# Nanobody recognition of a helix and strand on YhbY

YhbY is a bacterial RNA-binding protein.

Target sequence: MQLAGFQRKHLKGLAHGLKPIVFVGKEGLTDPVHDAVEEALLGHELIKVRFLDFKDQRKDLAEKLAKKSQSALVGMIGHLAILYRPHPEPEHRRVELPTKKDKKEKKKDK

Starting nanobody sequence: QVQLVETGGGLVQPGGSLRLSCTASGFTISVHIMTWYRQAPGKQRELVAVILSRTGYTNYTDSVRGRFTISRDNTKNMVYLQMNSLKPEDTAVYYCNVYPSESWGQGTQVTVSS

Predicted structure:
Amino acid sequence: MQLAGFQRKHLKGLAHGLKPIVFVGKEGLTDPVHDAVEEALLGHELIKVRFLDFKDQRKDLAEKLAKKSQSALVGMIGHLAILYRPHPEPEHRRVELPTKKDKKEKKKDK
Amino acid sequence: QVQLVETGGGLVQPGGSLRLSCTASGFTISVHIMTWYRQAPGKQRELVAVILSRTGYTNYTDSVRGRFTISRDNTKNMVYLQMNSLKPEDTAVYYCNVYPSESWGQGTQVTVSS
Repeated sequence: MQLAGFQRKHLKGLAHGLKPIVFVGKEGLTDPVHDAVEEALLGHELIKVRFLDFKDQRKDLAEKLAKKSQSALVGMIGHLAILYRPHPEPEHRRVELPTKKDKKEKKKDK
Repeated sequence: QVQLVETGGGLVQPGGSLRLSCTASGFTISVHIMTWYRQAPGKQRELVAVILSRTGYTNYTDSVRGRFTISRDNTKNMVYLQMNSLKPEDTAVYYCNVYPSESWGQGTQVTVSS
């Protein structure tokens, strides 16, 4: 899933107050971790994943995690990865993405 | 009305154990991600443990891993935190929460002191 820069900034703003609910430990991207990410994305669309290790590998692992879950890697903040996947049913989506047709200035989180 | 009530806190010596309980009312926990947080005096509230609904996935902050266990009983609509090998650093008010709510109950005080 491709996200424009302004969409990434918007999602990072929404994620600011969220706490991570999936943790990746020394065992790496195990099946339970993948299953937990799937459940969390279906329920919340925008989540944080915390890496407990893997300093130099965190971004590569986050990209693998996003690819497997068919989500977008919004960004990395230290050991946190922000993942986004809209609910498959449009009427159940809670996270709103701005489009480029939203050209009039709305107050955006910095 | 949605409520989470924490119980089971107390005074315990280092190395001791406590089991915290969280009773939910006004909603069923079975489809929700449930969490425990704690807040020590002068510190920000921090995540301690999480339990997901479908997979049963659990995880913990590093300082409690291996010592604390989160569990749920969907038939009683309750969440638990078993705390073993308690340390003075675990002294805090403990809160149960339904992710991602920012509404907090009164919590239950845990004090670990010799």

The site combined a helical face of the target, bearing Asp35, Ala36 and Glu39, with a strand carrying Val22 and Phe23. Lys19, Ile21 and His44 lay alongside. The nanobody met this surface mainly through CDR2, with further contacts from CDR3 and the framework. Numbering is sequential along each chain, rather than by an antibody scheme.

All structures here were modeled, and every effect on binding is a prediction drawn from them. Each design was built on, and compared with, the best one so far, called the baseline.

## 1. T55S

Thr55 in CDR2 rested against the target's Asp35 and hydrogen-bonded to Glu39 through both backbone and side chain. Predicted binding was essentially unchanged with serine, and the baseline stayed. Ser55 kept both bonds but lost the Asp35 contact, suggesting that threonine's hydroxyl mattered more than its methyl group.

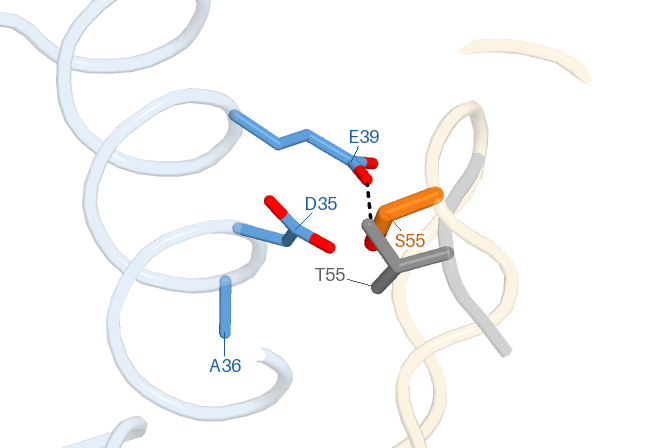
T55S near Asp35, Ala36 and Glu39, with the old side chain gray, the new one orange and target residues blue. Throughout, dashed lines are the polar contacts of just the one model drawn; the text counts only contacts that most of the models share.

## 2. R54Y+T55K

Arg54 lay against the target's Glu39 and bonded to it through the backbone, next to Thr55 and its two bonds. The design was far inferior by the score, and no reliable binding pose emerged. Removing the hydroxyl at 55 or crowding the loop with a ring may have disturbed the grip on Glu39.

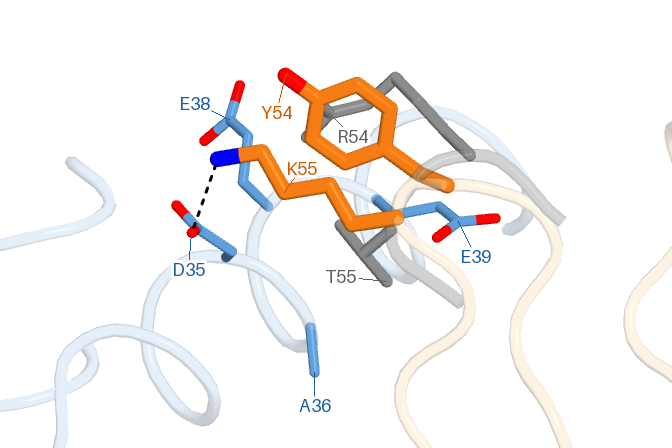
R54Y+T55K beside target Asp35, Ala36, Glu38 and Glu39.

## 3. V50M+N59L

In CDR2, Val50 touched the target's Ile21, while Asn59 contacted Phe23 and hydrogen-bonded to its backbone. Predicted binding was much weaker, and the nanobody could not be placed with confidence. Leucine cannot form a side-chain hydrogen bond and methionine needs more room than valine, so either could have been responsible.

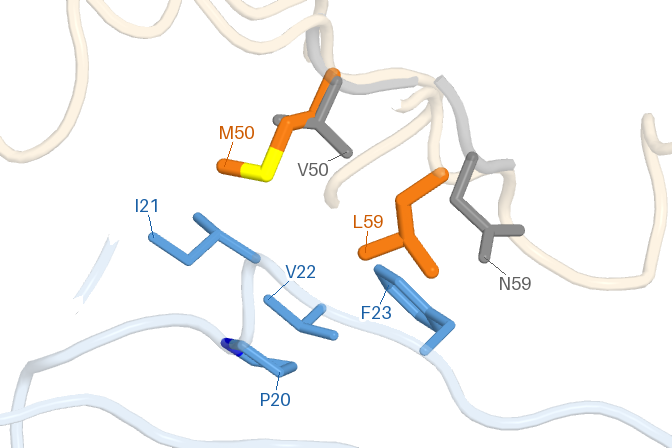
V50M+N59L, overlaid on the earlier pose, with target Pro20, Ile21, Val22 and Phe23.

## 4. Y57D+Y99H

Tyr57 in CDR2 lay against the target's Val22 and Ala36 and bonded to the Phe23 backbone. Tyr99 in CDR3 contacted Ile21 and His44. The pair was computed to be strongly unfavorable, leaving the pose uncertain. Both replacements offered less nonpolar surface, and aspartate may also have been repelled by the acidic helix.

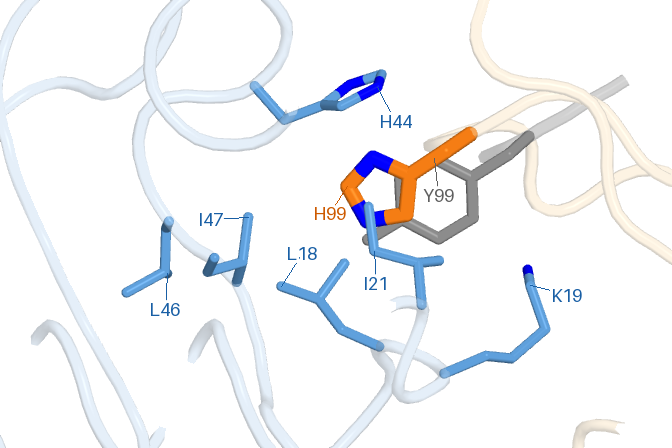
Y99H among target residues including Lys19, Ile21 and His44.

## 5. Y99R

Here only Tyr99, the partner of the target's Ile21 and His44, was replaced. The design was far inferior by the score and yielded no dependable pose. A flexible, charged arginine was probably a poor substitute for a flat ring on this partly nonpolar patch, and Lys19 nearby carried a like charge.

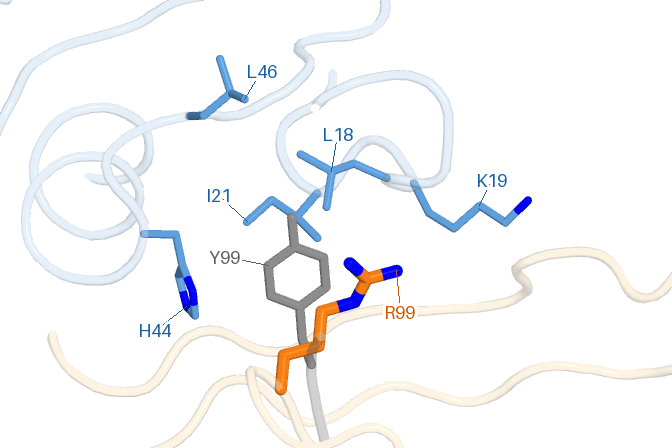
Y99R, overlaid on the earlier pose, near target Lys19, Ile21 and His44.

## 6. L52I+P100V

The nanobody's Leu52 sat against Ala36 and Glu39 on the target helix, whereas Pro100 in CDR3 only grazed His44. Predicted binding became much weaker, with no trustworthy pose. Isoleucine's branching near the backbone may have fitted badly, or losing proline may have loosened CDR3.

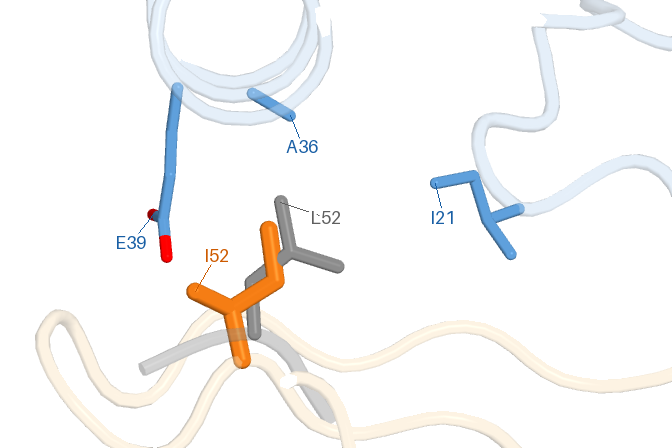
L52I, overlaid on the earlier pose, with target Ile21, Ala36 and Glu39.

## 7. Y57A+P100E

These mutations replaced Tyr57, which linked the target's strand and helix, and Pro100, at the edge of His44. They were computed to be highly unfavorable, and the binding mode was unresolved. Alanine could supply neither the ring's packing nor its bond to Phe23, a plausible cause, although the new glutamate may have contributed.

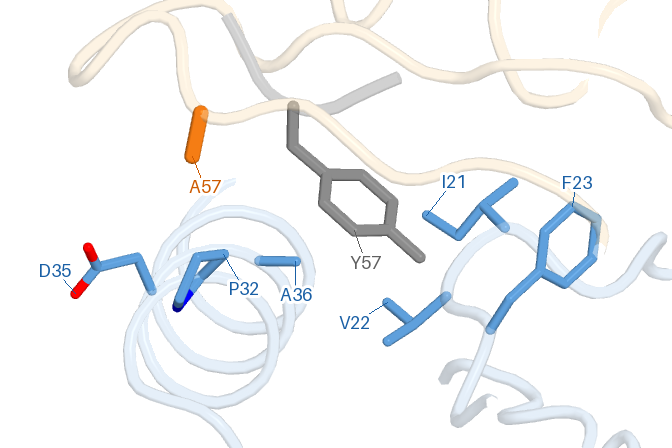
Y57A among target residues including Val22, Phe23, Pro32 and Ala36.

## 8. V50R+Y99F

Val50 and Tyr99 both touched the target's Ile21, and Tyr99 also met His44. By the score this design was far inferior, and it lacked a credible pose. A long, charged arginine beside Ile21 was the more obvious suspect, but the cost of losing tyrosine's hydroxyl could not be separated from it.

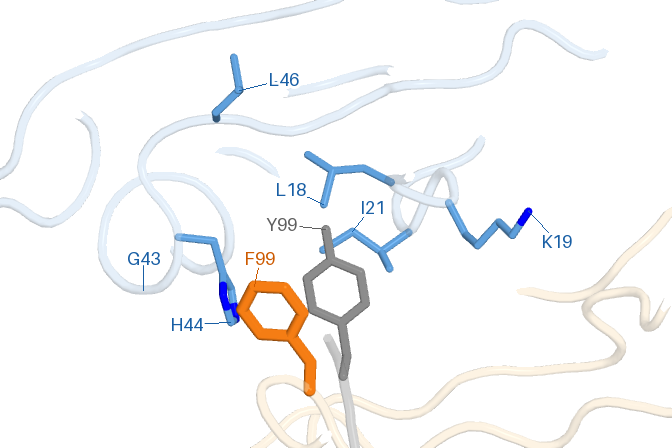
Y99F, overlaid on the earlier pose, near target Lys19, Ile21 and His44.

## 9. T55A+Y99A

Alanines replaced Thr55, bonded to the target's Glu39, and Tyr99, set against Ile21 and His44. Predicted binding was far weaker, and no pose was well supported. Removing a hydroxyl and a ring probably weakened two separate attachment points.

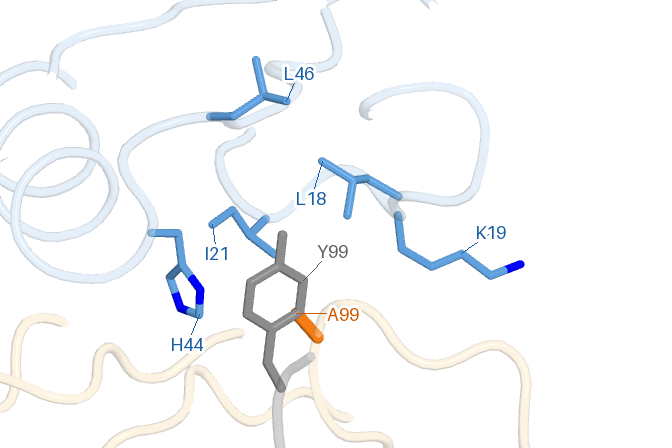
Y99A with target Leu18, Lys19, Ile21, His44 and Leu46.

## 10. L52M+S53A

The nanobody's Leu52 contacted the target's Ala36 and Glu39, and Ser53 bonded to Glu39 through both backbone and side chain. The design was superior by the score and became the baseline. Met52 kept the same partners, while Ala53 retained only the backbone bond, so the serine hydroxyl appeared dispensable. Flexible methionine may have fitted the helix more closely, but neither mutation was tested alone.

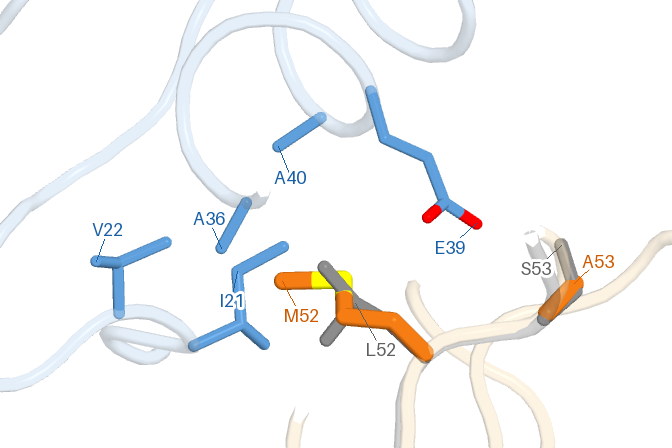
L52M+S53A with target Ile21, Val22, Ala36, Glu39 and Ala40.

## 11. R54K+T55S

Arg54 and Thr55 both held the target's Glu39, with Thr55 also touching Asp35. Predicted binding was stronger, and both mutations were carried forward. Lys54 and Ser55 preserved these interactions, while the nanobody's Asp62 lost a contact with the target's Leu52. The contacts did not explain the gain. T55S had been neutral earlier, which hinted at a role for lysine, though the surrounding loop had since changed.

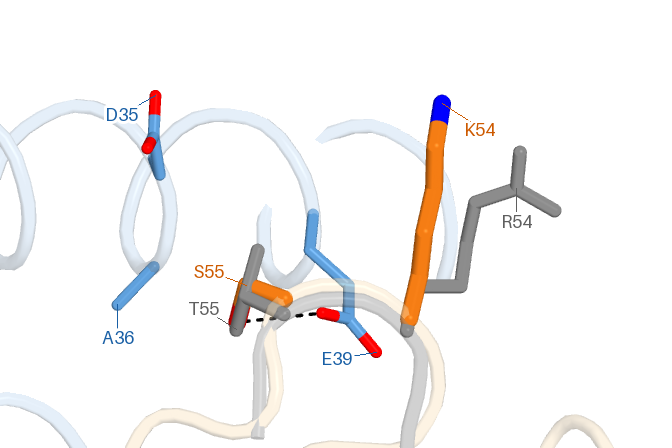
R54K+T55S beside target Asp35, Ala36 and Glu39.

## 12. Y57G+N59R

Tyr57 contacted the target's Val22 and Ala36 and bonded to the Phe23 backbone, while Asn59 now simply leaned on Phe23. The combination was computed to be very unfavorable, with no convincing pose. Glycine removed the side chain entirely and probably left a gap, although arginine at 59 could also have interfered.

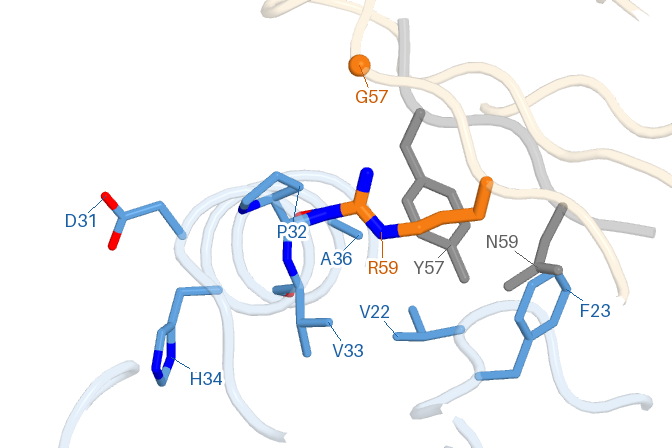
Y57G+N59R among target residues including Val22, Phe23, Pro32 and Ala36.

## 13. M52F

In the baseline, Met52 touched the target's Ile21, Ala36 and Glu39. Phenylalanine made predicted binding much stronger, and this design became the baseline. Phe52 kept all three partners and added Val22 and Ala40. Its broad, rigid ring probably filled the nonpolar space between strand and helix, where small alanine side chains left room.

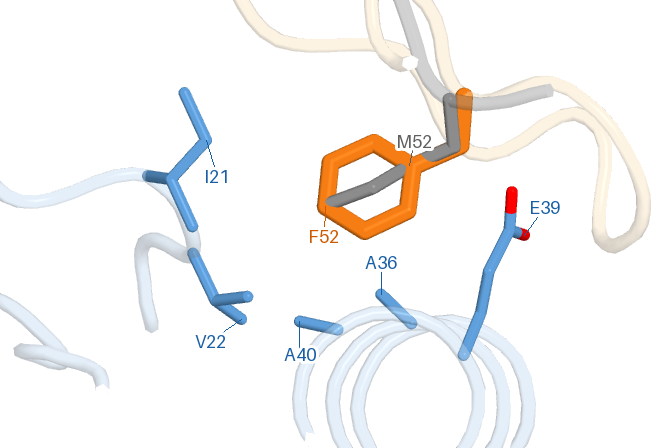
M52F with target Ile21, Val22, Ala36, Glu39 and Ala40.

## 14. I33P

Ile33 in CDR1 rested on the target's Ala40. The proline design proved far inferior by the score. Pro33 left Ala40 and only brushed Ile21 and His44, and a new bond from Tyr99 to the target's Lys19 backbone did not compensate. Lost nonpolar packing or proline's backbone constraint were likely causes.

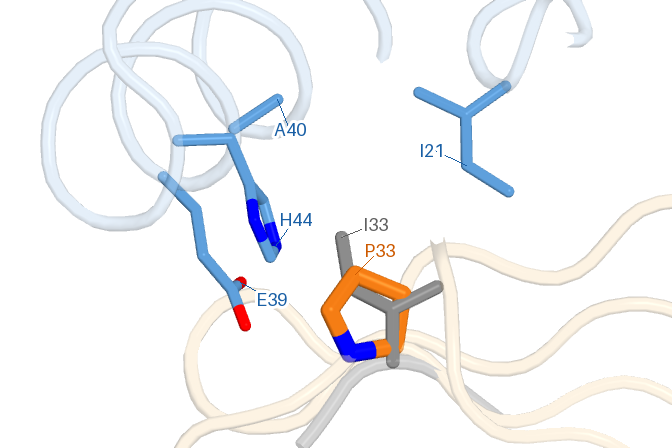
I33P near target Ile21, Glu39, Ala40 and His44.

## 15. Y99M

Tyr99 still lay against the target's Ile21 and His44. Methionine there was computed to be strongly unfavorable. Met99 reached the same two partners, but Tyr57 lost a contact with the target's Pro32. That small difference hardly explained the size of the effect; tyrosine's shape may have steadied the interface in a way a flexible chain could not.

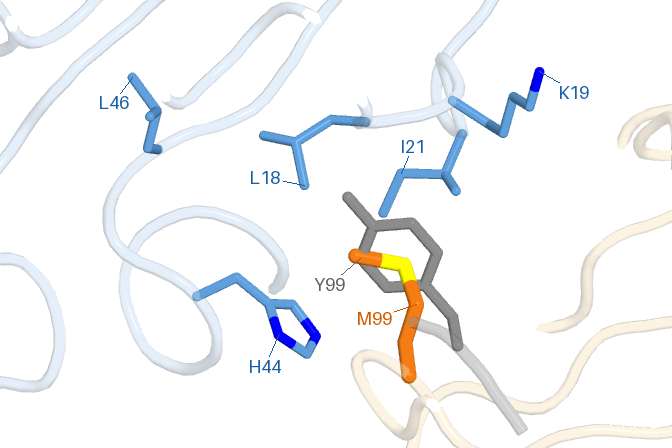
Y99M with target Leu18, Lys19, Ile21, His44 and Leu46.

## 16. A53K

Ala53 engaged the target's Glu39 only through a backbone bond. With lysine, predicted binding was much weaker. Lys53 kept the bond and added packing against Glu39, but Lys54 lost its own packing there and Ile33 lost Ala40. Despite its complementary charge, the long side chain apparently displaced useful neighbors.

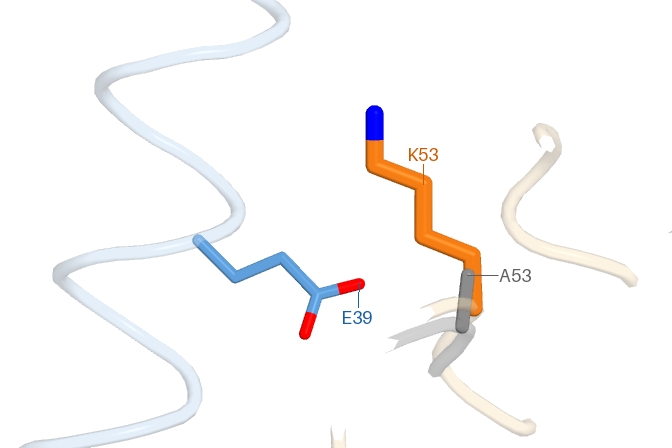
A53K beside target Glu39.

## What the predictions favor on YhbY

The best design was the one from design 13, carrying L52F+S53A+R54K+T55S. It was far superior to the start by the score, and its interface was modeled with confidence.

Final nanobody sequence: QVQLVETGGGLVQPGGSLRLSCTASGFTISVHIMTWYRQAPGKQRELVAVIFAKSGYTNYTDSVRGRFTISRDNTKNMVYLQMNSLKPEDTAVYYCNVYPSESWGQGTQVTVSS

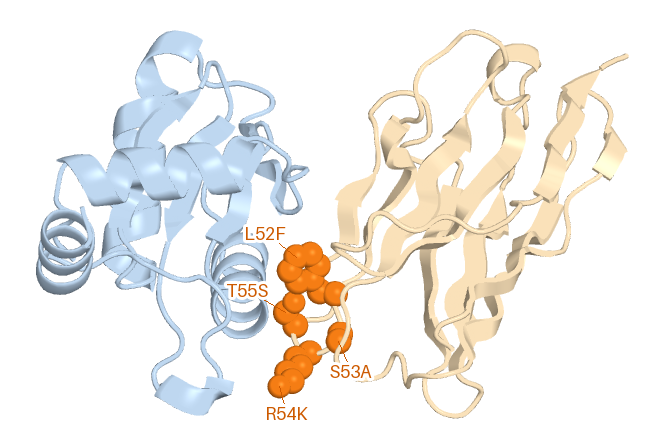
The final complex, with the target pale blue, the nanobody pale orange and the side chains that differ from the start as orange spheres.

The predictions favored an aromatic ring at nanobody position 52, spanning the target's Ile21, Val22, Ala36 and Ala40. Beside it, the backbone of positions 53 to 55 held Glu39, best served by a small residue at 53, lysine at 54 and a small hydroxyl-bearing residue at 55.

They also favored keeping Tyr99 against Ile21 and His44, and Ile33 against Ala40. Tyr57 bridged strand and helix and appeared important, though it was only ever replaced alongside another mutation. Leu47 and Asn59 completed the interface at Phe23.

The clearest things to avoid were arginine or methionine at 99, proline at 33 and lysine at 53. In these models, nonpolar fit and an undisturbed loop around Glu39 counted for more than added positive charge.